Researcher: The surface this binder covers is a patch of loops and a short stretch of helix on an HMA domain-containing protein from Bacillota, possibly just one domain of it. The binder is an 85-residue minibinder.

Target sequence: MKDVFLKVDGIMCGKCVKKVTETLMGHQGIETVSISEDFKEVSVKIDENKIDVLQIGNIIEKIEDKSFKIIN

Starting binder: SLQAIIVRILRRLIRQIKRLIKKVSPRKARILRRIVRVVRRLIRRGKASAYIVRNVRNVVIYGQKGKATESSMEDVLDELEEEAQ

A model of the two together, with the target as the first chain:
Amino acid sequence: MKDVFLKVDGIMCGKCVKKVTETLMGHQGIETVSISEDFKEVSVKIDENKIDVLQIGNIIEKIEDKSFKIIN
Amino acid sequence: SLQAIIVRILRRLIRQIKRLIKKVSPRKARILRRIVRVVRRLIRRGKASAYIVRNVRNVVIYGQKGKATESSMEDVLDELEEEAQ
């Protein structure tokens, strides 16, 4: 298990937090998801044999109708 | 008081939203007007909070950048309506 951190632009409120969390938890290899109180950081505990940080960023950016972006 | 500070910030954010309404699509404008009404109700009922300020400020920030989608604005509206119950 590995902790990965992504900076995200475009999360505006708790309902967006729920959407990101539910979307990520639908993928194999994700154990936990948390989003910072300022909505700018996504923390994910992963099985690194099943999923990596690039796939997680792609999943977030592909959430429809939201305009989320991963920033480095 | 902390409550008075929060209300002052929210009234400033409402003014910024009213300016944004003039510059966005009719559907986004409709959502933003509903947000203003709910924020005013939260102020009247003494339910304003730092969390509400954060949500409303994000509407302004992302709305001014052209990065607030209708879906994201509706999510904020729904969140604020839940706080107003």
């Amino acid at each position: 298990m590995k902790d990965v951190f992504l900076k995200v632009d475009g999360i505006m409120c708790g309902k967006c937090v729920k959407k990101v969390t539910e979307t990520l938890m639908g993928h194999q290899g994700i154990e936990t998801v948390s989003i910072s109180e300022d909505f700018k950081e996504v923390s994910v505990k992963i099985d690194e044999n099943k999923i990596d940080v690039l796939q997680i960023g792609n999943i977030i950016e592909k959430i429809e109708d939201k305009s989320f972006k991963i920033i480095n | 008081s902390l409550q008075a500070i929060i209300v002052r910030i929210l009234r400033r954010l409402i003014r910024q939203i009213k300016r944004l309404i003039k510059k966005v699509s009719p559907r986004k404008a409709r959502i933003l007007r509903r947000i203003v009404r709910v924020v005013r109700r939260l102020i009247r009922r003494g339910k304003a909070s730092a969390y509400i300020v954060r949500n409303v400020r994000n509407v302004v920030i992302y709305g001014q950048k052209g990065k607030a989608t209708e879906s994201s604005m509706e999510d904020v509206l729904d969140e604020l309506e839940e706080e107003a119950q």

How do the two meet?

Modeller: The structures and binding effects are all computed rather than measured, and may be mistaken. Target M12 is central, surrounded by binder N58, V59 and Y62 from helix 3, A68 from the following loop, and V76 from helix 4. Helix 3 also reaches target D9, G10, C13, G14 and F39. The binder loop meets target D9, D65 and K66, while acidic residues on helix 4 pair with target K15 and K66.

Researcher: That is our first baseline. Binder N55, in helix 3, rests against target C13. True or false: N55M strengthens binding.

Modeller: True, predicted binding improves, and this design becomes the baseline. M55 still lies against target C13, and a flexible, nonpolar methionine probably suits that cysteine better than a polar amide does. Binder Y51 also gains contact with target F39, and binder E79 gains hydrogen bonds to the backbone of target G14 and K15.

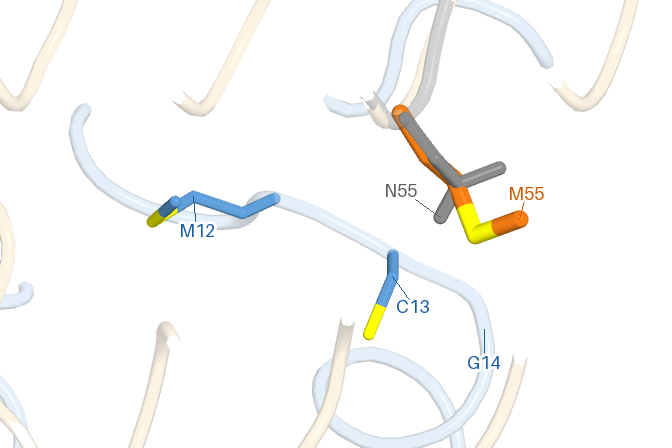
N55M, with the old side chain in gray, the new one in orange, and target M12, C13 and G14 in blue. These views use one predicted model apiece and draw its polar contacts as dashes; the text counts only contacts that most of the models share.

Researcher: Binder S72, in helix 4, only grazes target M12, C16, D65 and K66. How does S72G affect the thermodynamic favourability of binding?

Modeller: It is predicted to go down, so serine stays. Glycine just brushes target M12 and K66, and binder V59 and V76 lose their packing against target M12. Glycine may loosen the helix and the pocket around that methionine.

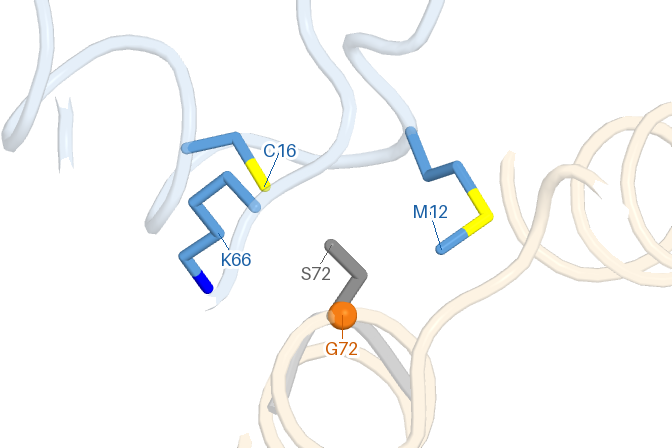
S72G beside target M12, C16 and K66.

Researcher: Binder S71, also in helix 4, touches target D65 and K66 and hydrogen bonds to the lysine. Relative to the baseline, is S71T a tighter or a looser binder?

Modeller: Looser in the prediction, so it is dropped. Threonine keeps the contact with target D65 but loses target K66, hydrogen bond included. Its extra methyl group may turn the hydroxyl away from its partner.

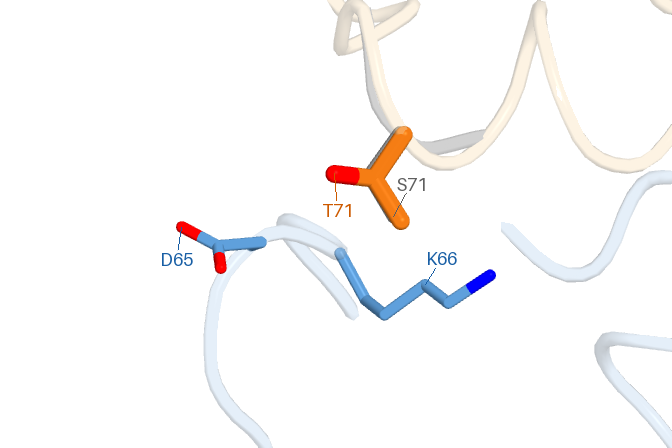
S71T with target D65 and K66.

Researcher: Binder A84, near the end of helix 4, has no lasting contact with the target. True or false: A84D strengthens binding.

Modeller: False; predicted binding is essentially unchanged, and the baseline stands. Aspartate finds no stable partner either, probably because it lies too far from the interface.

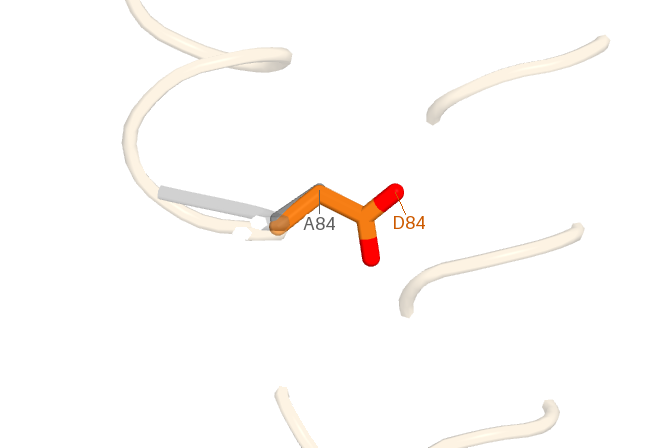
A84D, with no target residue near enough to draw.

Researcher: Binder D78, in helix 4, lies against target K15. What does D78N do to the favourability of binding?

Modeller: It is about the same in the model, so D78 stays. Asparagine also rests against target K15, suggesting that this contact depends little on charge.

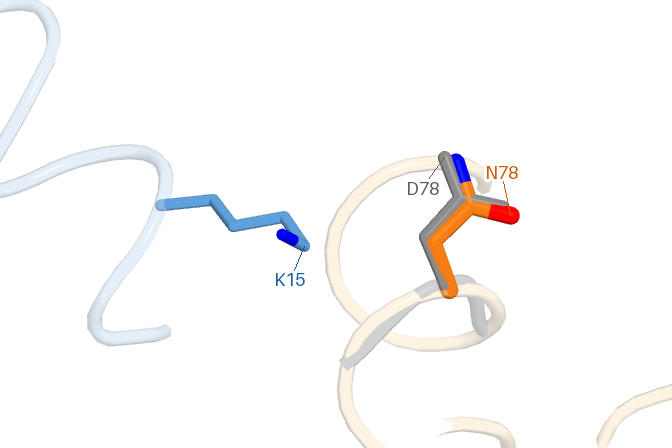
D78N next to target K15.

Researcher: Binder A68, in the loop, touches target M12. Is the A68F design tighter or looser than the baseline?

Modeller: Far looser, as predicted, and alanine is kept. Phenylalanine still touches target M12, so the contacts alone don't explain the loss. The space may simply be too small for a ring.

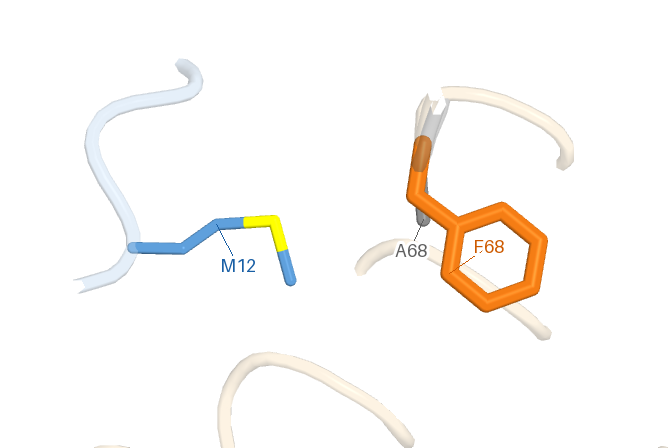
A68F and target M12.

Researcher: Binder R54, in helix 3, leans on target F39. Binder K67, in the loop, forms a salt bridge with target D9 and a hydrogen bond through its own backbone to target S67. True or false: R54A+K67Y strengthens binding.

Modeller: False; modelled binding gets much weaker, and neither edit is kept. A54 no longer reaches target F39, and Y67 merely rests against target D9. Binder Y62 loses its hydrogen bond to the target G10 backbone. Binder K65 now pairs with target D9, and binder T69 touches target S67, apparently without compensating. Either edit, or both, could be responsible.

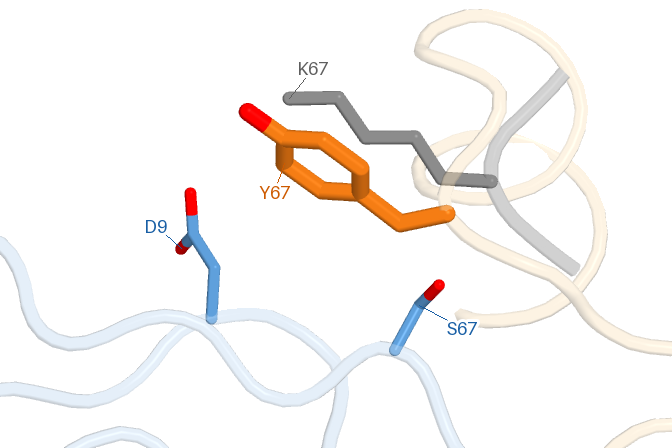
K67Y near target D9 and S67.

Researcher: Back to binder S72 and its light contacts with target M12, C16, D65 and K66. How is the favourability of binding affected by S72W?

Modeller: It drops sharply in the prediction, leaving the baseline in place. This design has no reliably modelled position on the target, so its contacts are unknown. Tryptophan is probably too bulky for a site so closely surrounded.

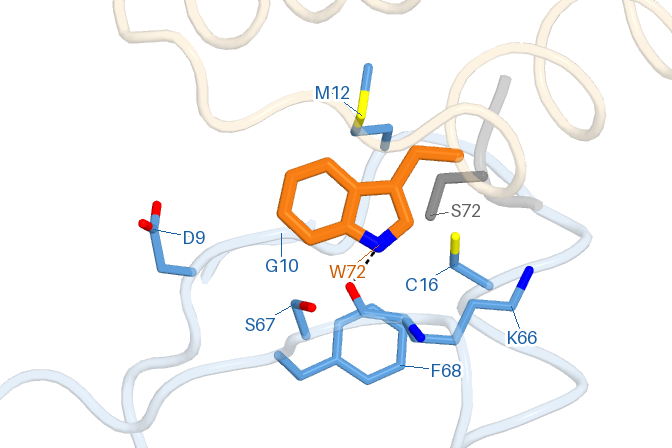
S72W among target residues including M12, C16, K66 and F68.

Researcher: Binder E79, in helix 4, hydrogen bonds to the backbone of target G14 and K15. Does E79T give a tighter or a looser binder?

Modeller: A much looser one is expected, so glutamate stays. Threonine loses those bonds and only skims target C13 and K15. Backbone NH groups at the start of a helix are good partners for a carboxylate, and threonine likely lacks both the reach and the charge to serve them.

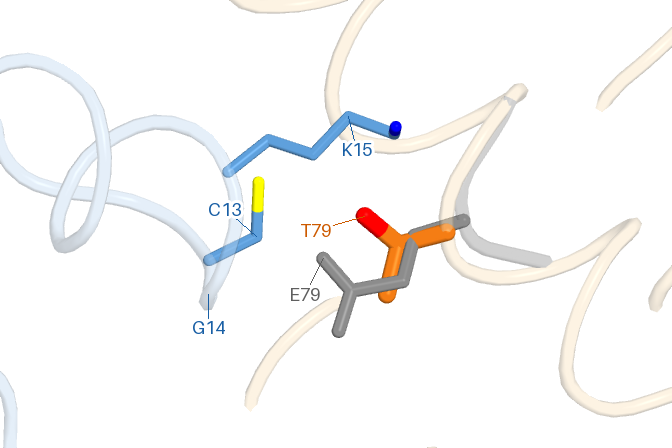
E79T facing target C13, G14 and K15.

Researcher: Binder V59, in helix 3, touches target M12, and binder S71 touches target D65 and hydrogen bonds to target K66. True or false: V59L+S71M strengthens binding.

Modeller: False; computed binding is far weaker, and the pair is discarded. L59 still meets target M12, and M71 meets target D65 and K66, but without the hydrogen bond. Binder N58 also loses its bond to the target M12 backbone. Added bulk and the missing hydroxyl may both matter, though their effects can't be separated.

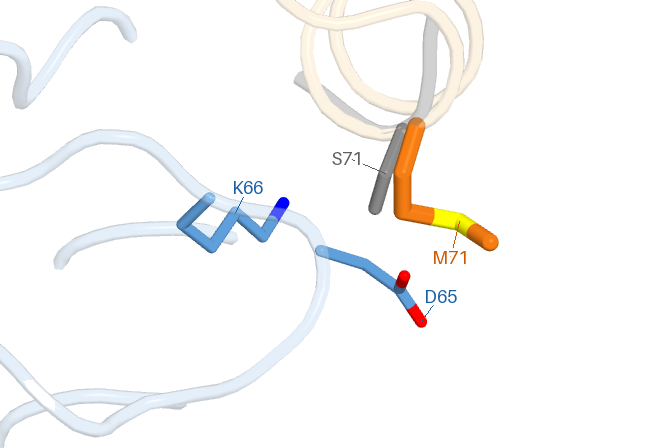
S71M alongside target D65 and K66.

Researcher: Binder M55 sits against target C13. How does M55F change the favourability of binding?

Modeller: It is predicted to fall steeply, so methionine remains. F55 touches target C13 and F39, and binder S72 settles against target M12. However, binder Y51 and R54 both lose target F39, and Y51 loses its hydrogen bond to the target G14 backbone. The rigid ring seems to displace its neighbours where methionine fits among them.

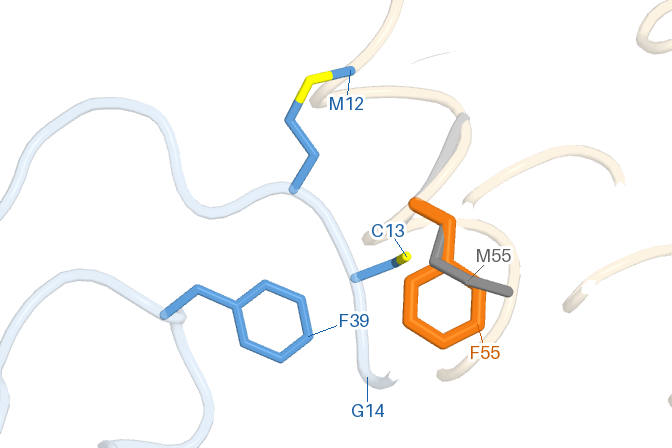
M55F with target M12, C13, G14 and F39.

Researcher: Binder T69, in the loop, hydrogen bonds to the target D65 backbone and touches target D65 and K66. Binder D75, in helix 4, touches target K15 and forms a salt bridge with target K66. Is T69Y+D75Q tighter or looser than the baseline?

Modeller: Far looser by prediction, so neither is carried forward. The modelled arrangement is too uncertain to give contacts. Replacing a small polar residue with a ring while removing a charge could disrupt the region around target K66, but neither edit is isolated.

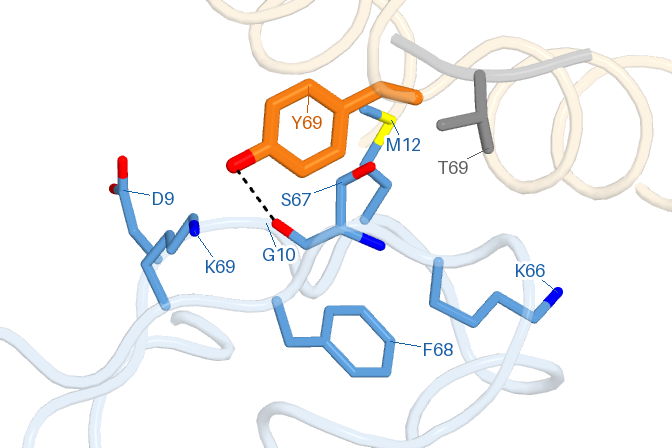
T69Y near target residues including M12, K66, S67 and F68.

Researcher: Binder R12, in helix 1, makes no persistent target contact, while binder R54 lies on target F39. True or false: R12I+R54L strengthens binding.

Modeller: True, binding is predicted to improve, and both edits join N55M in the baseline. I12 stays out of the interface, and L54 keeps the contact with target F39. Leucine plausibly offers that ring a nonpolar surface without arginine's charge. Both edits also remove positive charge, so the gain can't be assigned to R54L alone.

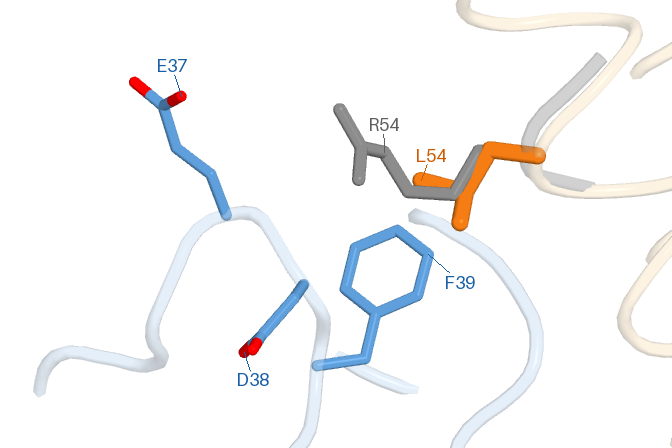
R54L beside target E37, D38 and F39.

Researcher: In this baseline, binder S72 still only brushes target M12, C16, D65 and K66. What happens to the favourability of binding with S72D?

Modeller: It goes down in the model, and serine is retained. Aspartate packs against target M12, forms a salt bridge with target K66 and hydrogen bonds to target S67, so the contacts don't account for the decline. Partly burying a charge may cost more than those interactions repay.

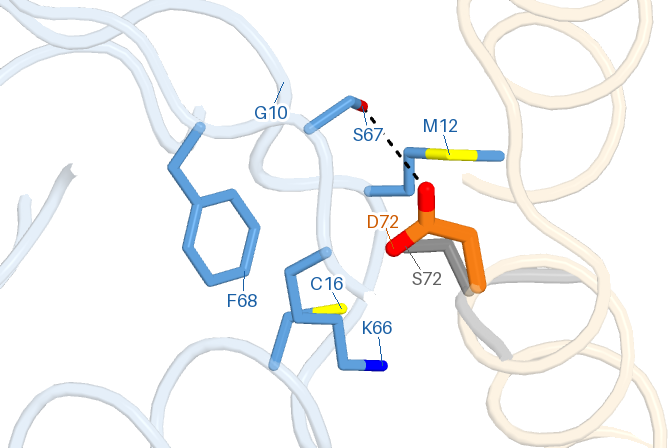
S72D amid target residues including M12, C16, K66 and S67.

Researcher: Binder K67 pairs with target D9, and its backbone bonds to target S67. Is K67E a tighter or a looser binder than the baseline?

Modeller: Neither; predicted affinity roughly matches the baseline, which is kept. E67 brings a like charge close to target D9, but binder K65 takes over the salt bridge, which probably cushions the change.

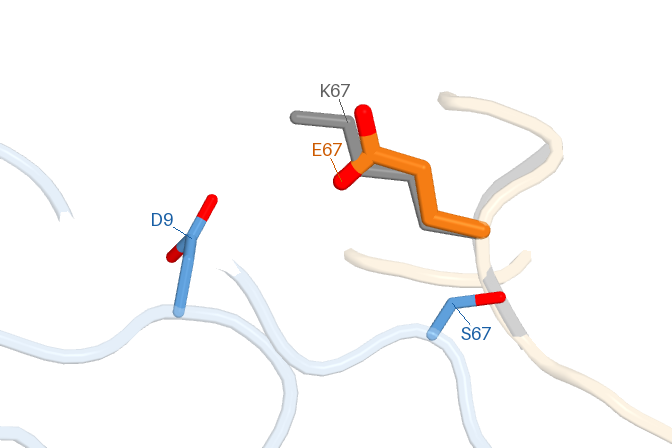
K67E with target D9 and S67.

Researcher: Binder Y62, in helix 3, covers target D9, G10 and M12, hydrogen bonding to D9 and the G10 backbone. Binder K67 has its links to target D9 and S67. True or false: Y62L+K67H strengthens binding.

Modeller: False; expected binding is much weaker, and the baseline holds. L62 touches target G10 and M12 but makes none of tyrosine's hydrogen bonds. H67 hydrogen bonds to target D9, binder K65 pairs with the same aspartate, and binder E79 gains packing against target C13 and K15. Since position 67 tolerates glutamate, losing tyrosine is the likelier cause, though that remains an inference.

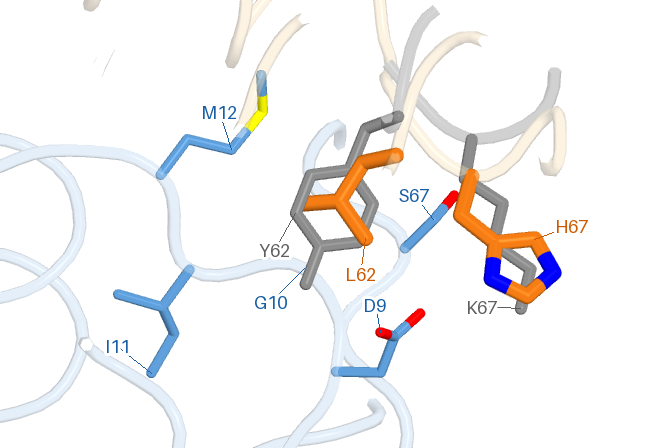
Y62L+K67H with target D9, G10, I11, M12 and S67.

Researcher: On helix 4, binder E79 bonds to the backbone of target G14 and K15, and binder E82 forms a salt bridge with target K15. How is the favourability of binding affected by E79K+E82R?

Modeller: It is computed to fall a long way, so both glutamates stay. No trustworthy bound arrangement emerges. The new positive charges would probably repel target K15 and suit the start of its helix poorly, although each edit's share is unknown.

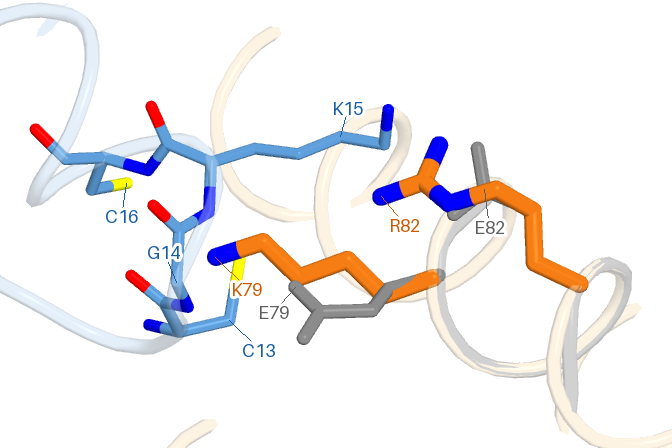
E79K+E82R laid onto the baseline's pose, with target C13, G14, K15 and C16.

Researcher: Take binder K67, linked to target D9 and S67, together with binder S72, in light contact around target M12 and K66. Is K67E+S72D tighter or looser than the baseline?

Modeller: Looser, according to the prediction, and it is set aside. E67 keeps the backbone bond to target S67 but sits near the like charge of target D9. D72 touches target M12 and pairs with target K66. The single edits point to S72D as the main cost.

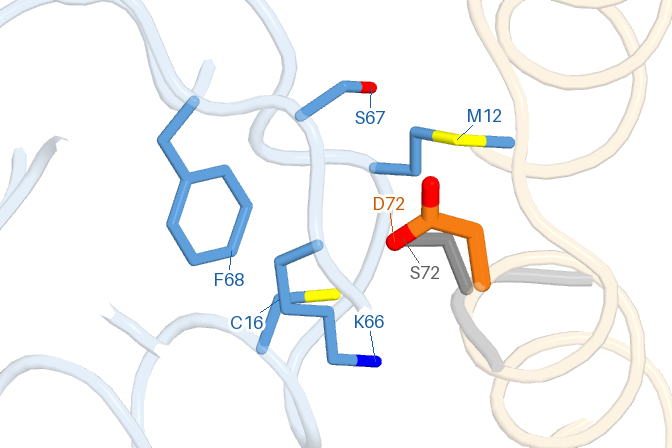
S72D from the paired design, with target M12, C16, K66, S67 and F68.

Researcher: Binder T69 rests against target D65 and K66 and bonds to the backbone of the former. True or false: T69I strengthens binding.

Modeller: False; predicted binding gets far weaker, so threonine stays. Isoleucine touches target K66 and S67 but loses target D65. Binder A68 also loses target M12, although binder E79 gains packing against target C13 and K15. Isoleucine is branched like threonine but has no hydroxyl, suggesting that the hydrogen bond holds the loop in place.

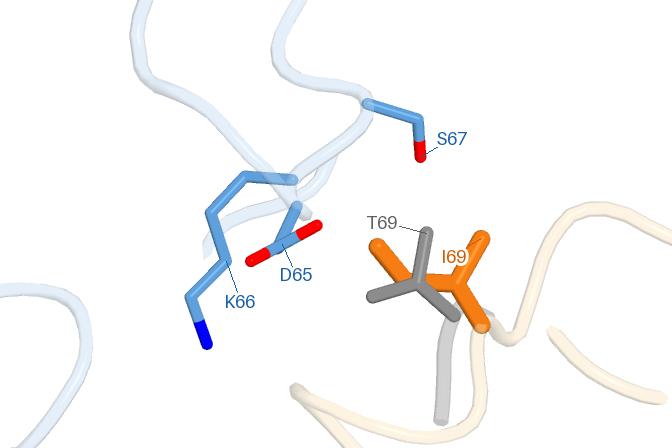
T69I beside target D65, K66 and S67.

Researcher: Which design is best overall?

Modeller: The one carrying R12I+R54L+N55M. It is predicted to bind far better than the start, and its interface is modelled with confidence.

Final binder: SLQAIIVRILRILIRQIKRLIKKVSPRKARILRRIVRVVRRLIRRGKASAYIVLMVRNVVIYGQKGKATESSMEDVLDELEEEAQ

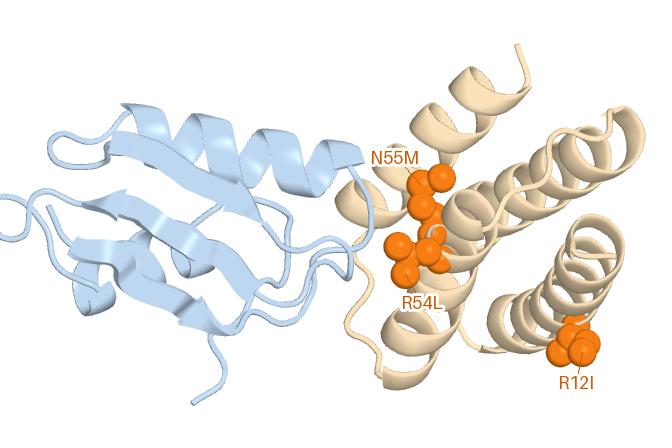
The final complex, with the target in pale blue, the binder in pale orange, and the side chains changed by R12I+R54L+N55M as orange spheres.

Researcher: What does this target want from a binder?

Modeller: The predictions favour nonpolar side chains of fitting size over the target's hydrophobic residues: binder M55 on target C13, and binder V59, A68 and V76 around target M12. Binder L54 appears to suit target F39, though its benefit is seen only alongside R12I.

They also favour well-placed hydrogen bonds, many to the target's backbone: binder Y51 to target G14, binder N58 to target M12, binder Y62 to target G10, binder T69 to target D65, and binder E79 to target G14 and K15. Serine is preferred at binder 71 and 72, near target K66. The acids at binder 75 and 82 look worth keeping opposite the target's lysines, though each is changed only in a pair. Binder 67, 78 and 84 each tolerate a change of charge.

The predictions disfavour large rings at binder 55, 68 and 72, glycine or aspartate at 72, loss of the hydroxyl at 69, and positive charges facing target K15. An added contact is no guarantee of better predicted binding, especially where it may bury a charge or displace a neighbour.